Target, a DUF1990 domain-containing protein from Acidobacteriota: MFRFLKPSAAAIETTIAAARSLPASTPALLTLLDGPIAPQPPRGFVHDVRCTELGRGREIFERARTALSAWVPFDLGWVRVANPDVPVRAGSIVAVQAHTLGLWSLNLSRITETVDTPQLFGFIYATTRLHVEMGRERFLLVYDPATESVTYLLEAISRPRHPLAMLGYPFARLMQHRFAIESHLRLRAVVNGE

Starting binder, a nanobody (VHH) of 126 residues: QVQLVESGGGLVQAGGSLRLSCAASGRTFSKYDMGWFRQAQGKEREFVATIMRPASFTYYTNSVKGRFTISRDDATNTVYLQMNSLKPEDTAIYYCAAVRSDDGYLKKDPGEYDYWGQGTQVTVSS

In silico complex, binder last:
Amino acid sequence: MFRFLKPSAAAIETTIAAARSLPASTPALLTLLDGPIAPQPPRGFVHDVRCTELGRGREIFERARTALSAWVPFDLGWVRVANPDVPVRAGSIVAVQAHTLGLWSLNLSRITETVDTPQLFGFIYATTRLHVEMGRERFLLVYDPATESVTYLLEAISRPRHPLAMLGYPFARLMQHRFAIESHLRLRAVVNGE
Amino acid sequence: QVQLVESGGGLVQAGGSLRLSCAASGRTFSKYDMGWFRQAQGKEREFVATIMRPASFTYYTNSVKGRFTISRDDATNTVYLQMNSLKPEDTAIYYCAAVRSDDGYLKKDPGEYDYWGQGTQVTVSS
């Protein structure tokens, strides 16, 4: 859904409430622990993977877990989670608001899988019909106790759905790459005390 | 001065196994994404498997998922491809490749890789 005016808090809450009854509208293309179900996405879908080291040590991993739970990877100025108190839990609806080229979008996804162990923290969400794209996105933090490396993985399999997303797809691809870069930088800065 | 040298290829019956090795020299590749590609007669070089840095995430082409396993040993600067349940369709020259993991993106296109081995032939008979 695209708009020229910033949505009101009431409009956002109404949209989130409507999304709570909506299933994930995307096939199971991606699993949280095993990644893609097939190495080739279906026709029209693209597969994006970005993986970076945030830092080292148990403390960095715990700060990253807290930051991801607070939606820090989405706190980018041009993107935010409009319902930031939503828990990282299967069934939760995450409302991602973006502002680019004078257009506001609000995109609703359902969390389908989560993991929370001493070495792994993360989730997948799948788009609902109230999203301008269709697909799944995997957000995963990994702590390697042998090297103490803390890694953040951002992985998506998606295609455009909304006509404006289809028309502006080259620009949408640039914004997806911008999101991946800034998300990693923002998370890394926060966990290391900026 | 930088070399990637594949070994472990050969002739094997369908259903058999082979383990390919890629010994890297002249540089430590611990900060590199490492991959395996293959080229069958008359076909383009195609992606088989990649092991990324950091955290060693692995990705496979569909036709080999569940049968092949990529792994790496940074102490010996070596990458492996364990190939199980081999089929005649797996017959190809197999190449090891490396690219610096500067941007953290997954790379499946041969043109994205900077270093290449000379290849090892794998032939699977029926």

The site centres on a target strand running from His47 to Glu53. Around it lie strand residues including Leu140, Val142, Thr151, Leu153 and Glu155, a loop carrying Pro36, Ile37 and Pro39, and a helix bearing His177, Ala180 and Ile181. The binder's CDR3 runs along the central strand, CDR2 covers the adjoining surface, and framework residues Asn62 and Lys65 meet the loop. Numbering is sequential along each chain and follows no antibody scheme. All structures and effects here are computed predictions, and real binding may differ.

The first step combines G104Q and K108V in CDR3, and the model's output is severely impaired binding. In the starting design, Gly104 shares a backbone hydrogen bond with the target's Cys51, while Lys108 only grazes the target's His47. The variant has no reliable placement on the target. Glutamine adds a side chain where the two backbones meet, and valine replaces a long, charged group with a short, branched one. Either could be responsible, and both are dropped.

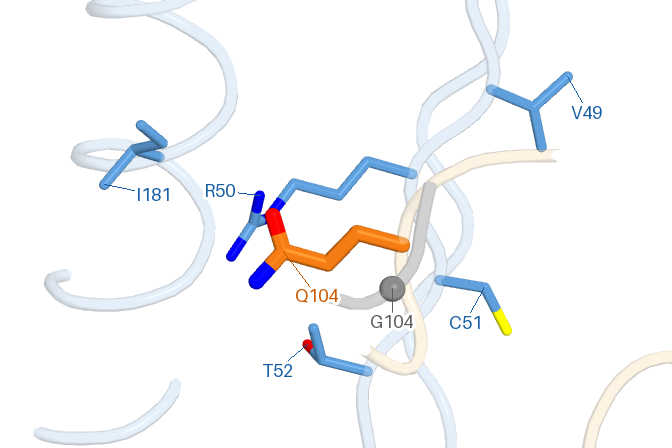
G104Q laid onto the earlier design's pose near target residues Arg50, Cys51 and Thr52, with the old side chain in gray, the new one in orange and the target's residues in blue. In every panel, a dashed line is a polar contact in that particular model; the text follows the consensus of the predictions, so the two can differ.

Introducing L106Q into CDR3 sharply decreases the predicted affinity. Leu106 both hydrogen-bonds backbone to backbone with the target's Val49 and rests its side chain against that valine. With glutamine, the model cannot settle on a binding arrangement. The two residues are similar in size, which suggests that a polar amide is a poor partner for this hydrophobic spot. Leucine stays.

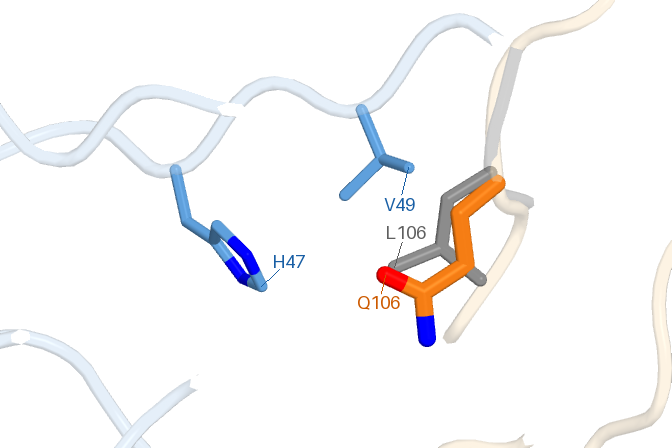
L106Q beside target residues His47 and Val49.

When P54I and Y59R are introduced together in CDR2, the modelled complex is much weaker. Pro54 sits against the target's Cys51, Thr52, Glu53 and Thr151. Tyr59 lies among the target's Pro36, His47 and Val49, and also touches and hydrogen-bonds to Glu155. Arginine could in principle pair with that glutamate, but it lacks the ring that fits against the other residues. No dependable pose emerges, and the loss cannot be divided between the substitutions. Neither is kept.

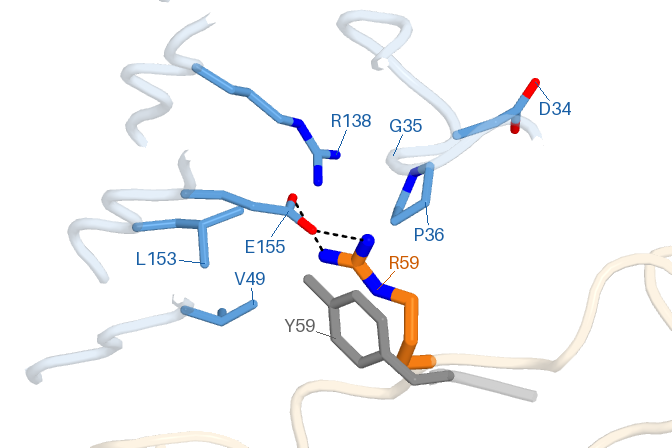
Y59R among target residues including Pro36, Val49, Arg138 and Glu155.

Introduce P54L and what you get is a large predicted improvement in binding. Leu54 keeps proline's contacts with the target's Cys51, Thr52 and Glu53, though not with Thr151. Elsewhere, the binder's Met52 gains contact with Cys51, and its Lys65 with the target's Pro39. Leucine offers a flexible hydrophobic side chain and removes proline's backbone constraint, which may let CDR2 and the nearby framework settle more closely. This variant becomes the running best.

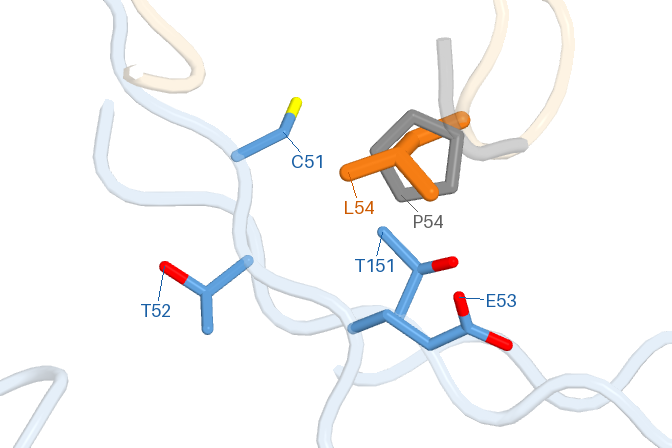
P54L with target residues Cys51, Thr52, Glu53 and Thr151.

Variant G104F behaves in the model as a badly compromised binder. Phe104 retains the backbone hydrogen bond to the target's Cys51 and adds side-chain contact with Cys51 and Thr52, so the contacts do not explain the loss. Glycine may permit a backbone shape or a close approach that becomes strained once a side chain is present. The running best keeps Gly104.

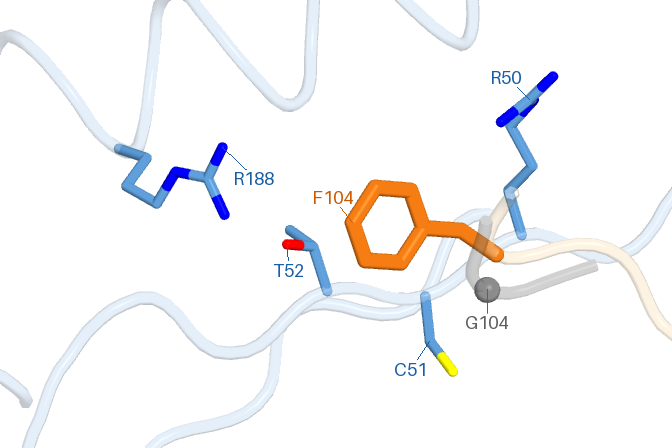
G104F near target residues Arg50, Cys51, Thr52 and Arg188.

The Y105R variant's predicted engagement with the target remains about steady. Tyr105 in CDR3 lies against the target's Arg50, and in the starting design also hydrogen-bonds to it. Arg105 keeps the side-by-side contact but brings like charges close together. Arginines can stack through their flat guanidinium groups, which may offset the repulsion. With no clear gain, tyrosine stays.

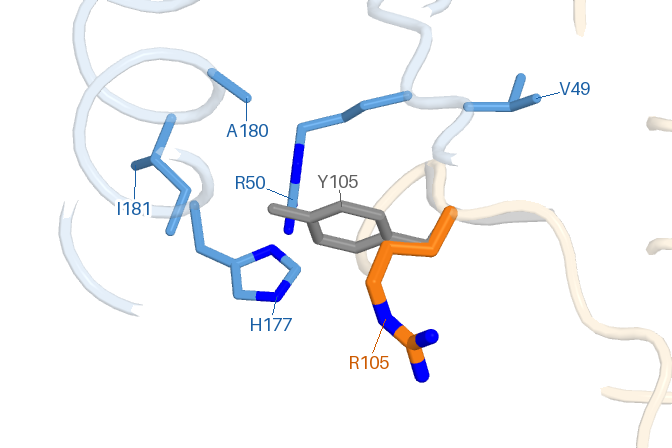
Y105R near target residues Val49, Arg50, His177, Ala180 and Ile181.

For L106F, the model gives greatly impaired binding. Phe106 still touches the target's Val49 and now reaches His47, but the backbone hydrogen bond to Val49 disappears. The binder's Leu54 also loses the target's Glu53, and Lys65 loses Pro39. The larger ring probably nudges the binder out of alignment with the strand. Together with the glutamine result, this suggests that position 106 needs both leucine's hydrophobicity and its shape, and it is left as it is.

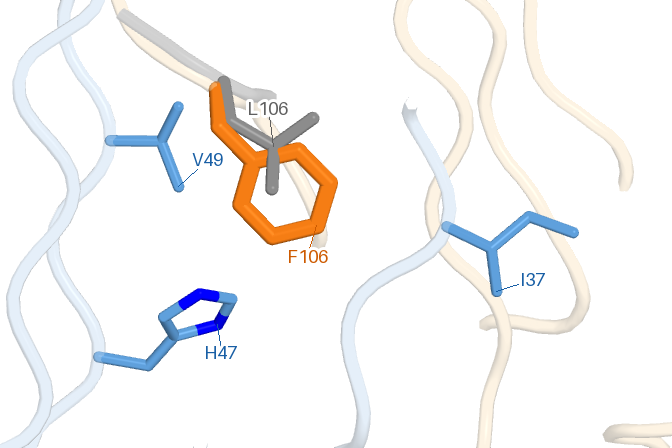
L106F beside target residues Ile37, His47 and Val49.

Introducing G104Y lowers the computed affinity by a wide margin. Like phenylalanine, tyrosine preserves the backbone bond to the target's Cys51 and adds contact with Cys51 and Thr52. Again, the contacts show no obvious fault. Two separate substitutions now suggest that the absence of a side chain matters more here than any surface a ring can cover. Glycine is retained.

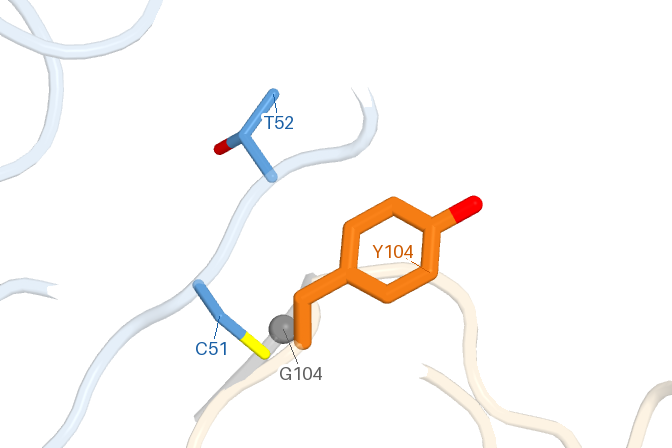
G104Y with target residues Cys51 and Thr52.

When F57I is introduced in CDR2, the predicted complex is weaker. In the running best, Phe57 spans a hydrophobic patch formed by the target's Ile37, Cys51, Leu140 and Leu153. Ile57 reaches only Leu153, and the binder's Leu54 slips away from the target's Glu53. Isoleucine has suitable chemistry but apparently too little reach and breadth to cover the patch, so phenylalanine stays.

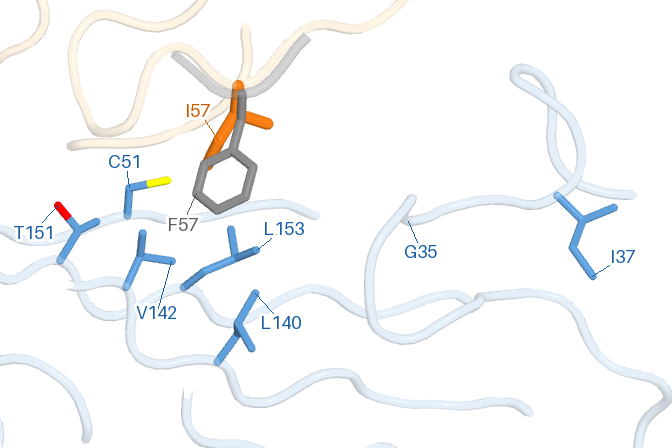
F57I among target residues including Ile37, Cys51, Leu140 and Leu153.

Introduce L54P with K108R and the result is a steep decline in predicted binding. Arg108 forms a hydrogen bond to the target's His47, which lysine hardly reaches. The restored Pro54 regains the target's Thr151, but the binder gives up the Met52 contact with Cys51 and the Lys65 contact with Pro39. Those are the contacts that arrive with Leu54, making the return to proline the likelier cause. The pair is not carried forward.

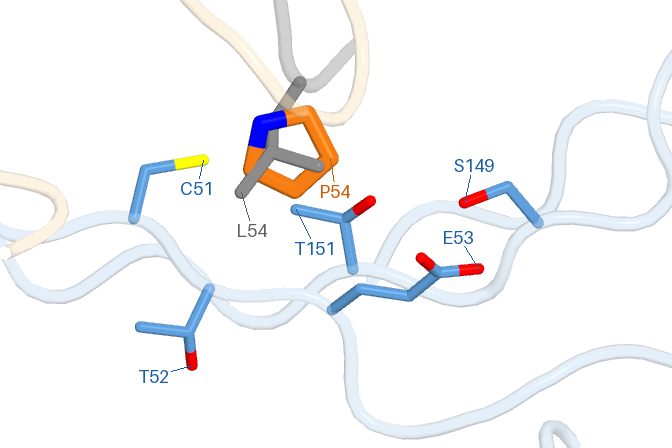
L54P near target residues Cys51, Thr52, Glu53 and Thr151.

The variant with R53T and G104E is modelled as a heavily compromised binder. Arg53 in the binder's CDR2 forms a salt bridge with the target's Glu53, which the short, neutral threonine cannot reproduce. Glutamate meanwhile puts bulk and charge at the glycine that pairs with the target's Cys51. The model finds no convincing way to dock this variant. The result fits the earlier losses at position 104, but leaves the value of the salt bridge unresolved. Both substitutions are set aside.

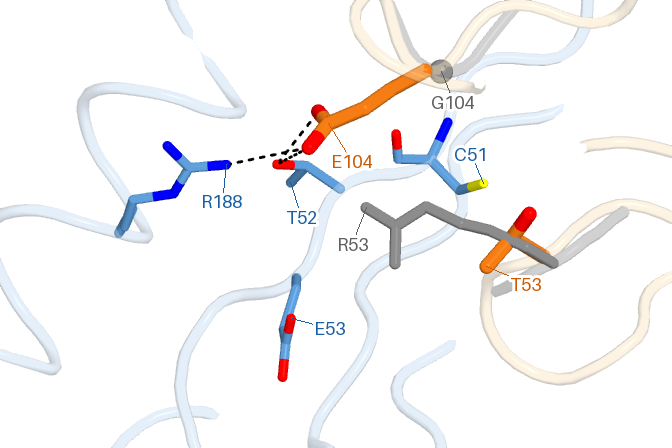
G104E and R53T near target residues Cys51, Thr52, Glu53 and Arg188.

With A55P and F57N in CDR2, predicted engagement with the target fades markedly. Ala55 rests against the target's Val142 and Thr151, whereas Pro55 makes no consistent contact. The small, polar Asn57 only brushes Ile37 and Cys51 in the patch that phenylalanine covers. The binder's Leu54 loses Cys51 and its Lys65 loses Pro39, although Lys108 gains a hydrogen bond to the target's His47 backbone. Lost hydrophobic coverage and a stiffer loop could both contribute, and neither substitution is kept.

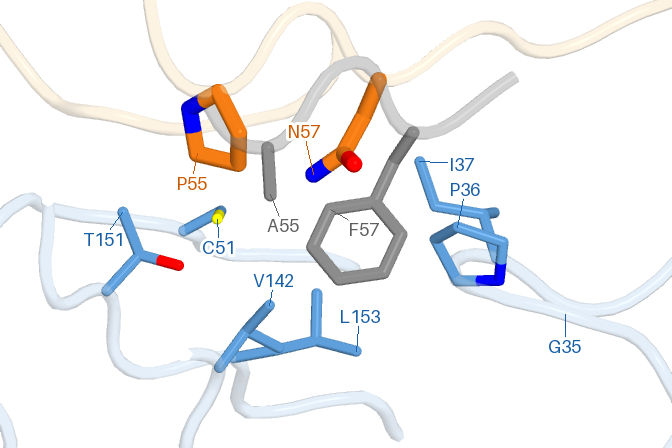
F57N and A55P among target residues including Ile37, Cys51, Val142, Thr151 and Leu153.

The model's output for K108R alone is improved binding. Where Lys108 makes only glancing contact, Arg108 hydrogen-bonds to both the backbone and the side chain of the target's His47. Arginine's longer reach and multiple donors plausibly secure this end of the strand. Since it helps with Leu54 in place, the earlier loss with L54P and K108R points more firmly to proline. The running best now carries P54L and K108R.

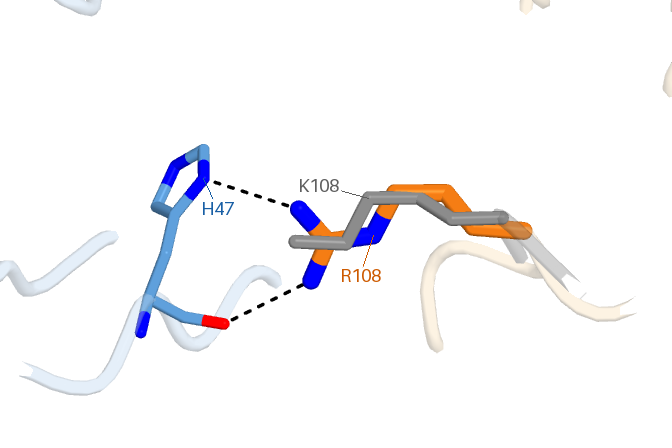
K108R beside the target's His47.

Introducing Y59K greatly reduces the predicted affinity. Lys59 gives up tyrosine's contacts with the target's Pro36, His47, Val49 and Glu155, including the hydrogen bond to the glutamate. It forms no salt bridge there, turning instead toward Ile37 and hydrogen-bonding to the Ala38 backbone. As the variant containing Y59R also hints, a flexible cation seems a poor replacement for a ring with a well-placed hydroxyl. Tyr59 stays.

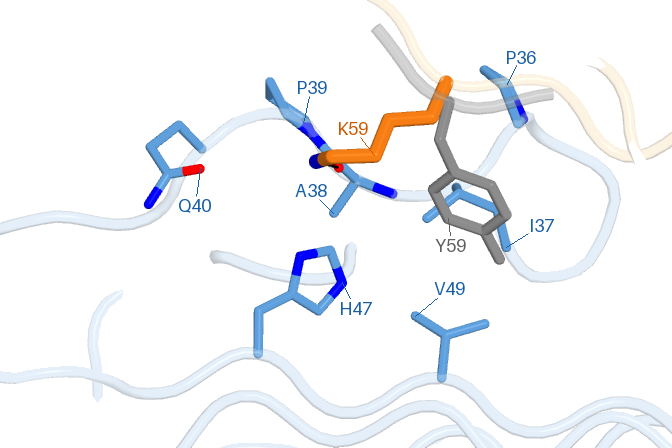
Y59K among target residues including Pro36, Ile37, Ala38, His47 and Val49.

When T28D and Y105W are introduced, the modelled complex is tighter. Position 28, in CDR1, has no lasting contact with the target as either threonine or aspartate. Tyr105 at this stage touches only the target's Arg50, while Trp105 keeps that contact and extends to Val49 and the helix residues His177, Ala180 and Ile181. The broad indole ring, bridging strand and helix, is the more plausible source of the gain, although no variant separates the two substitutions. Both are carried forward.

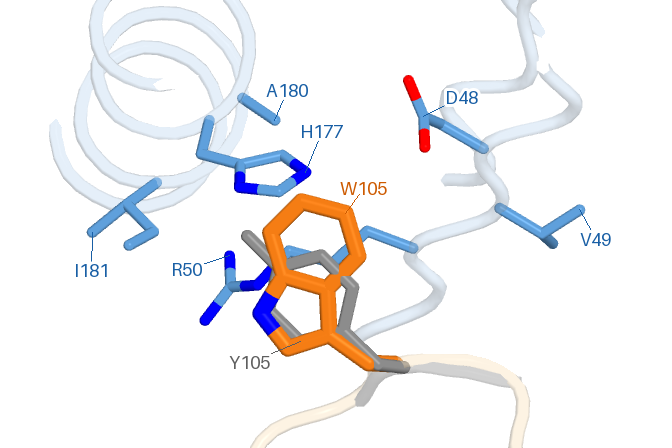
Y105W among target residues including Val49, Arg50, His177, Ala180 and Ile181.

The best design overall carries T28D, P54L, Y105W and K108R. It has a confidently modelled interface and is predicted to bind far better than the starting nanobody.

Final sequence: QVQLVESGGGLVQAGGSLRLSCAASGRDFSKYDMGWFRQAQGKEREFVATIMRLASFTYYTNSVKGRFTISRDDATNTVYLQMNSLKPEDTAIYYCAAVRSDDGWLKRDPGEYDYWGQGTQVTVSS

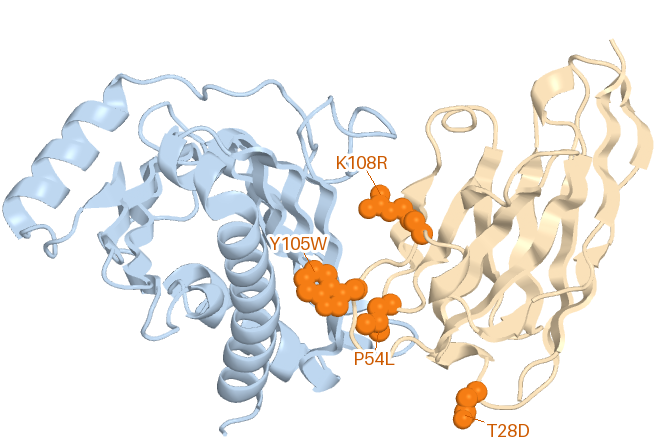
The whole final complex, with the target in pale blue, the binder in pale orange and the side chains that differ from the start as orange spheres.

Against this target, the predictions favor a CDR3 whose backbone stays paired with the central strand: the binder's Asp103 with the target's Arg50, Gly104 with Cys51, and Leu106 with Val49. Position 104 does best without a side chain, and position 106 with a medium-sized aliphatic one. Position 105 appears more accommodating, with room for tryptophan to reach the helix, and arginine at 108 supplies hydrogen bonds to the target's His47.

In CDR2, the predictions favor leucine at 54 against the target's Cys51 to Glu53, phenylalanine at 57 over Leu140 and Leu153, and tyrosine at 59 for its ring and its hydrogen bond to Glu155. Arg53 and Ala55 are reasonable to keep, though each is changed only alongside another residue. They disfavor proline at 54, smaller side chains at 57, a positive charge in place of Tyr59, bulk at 104, and a polar or aromatic replacement for Leu106.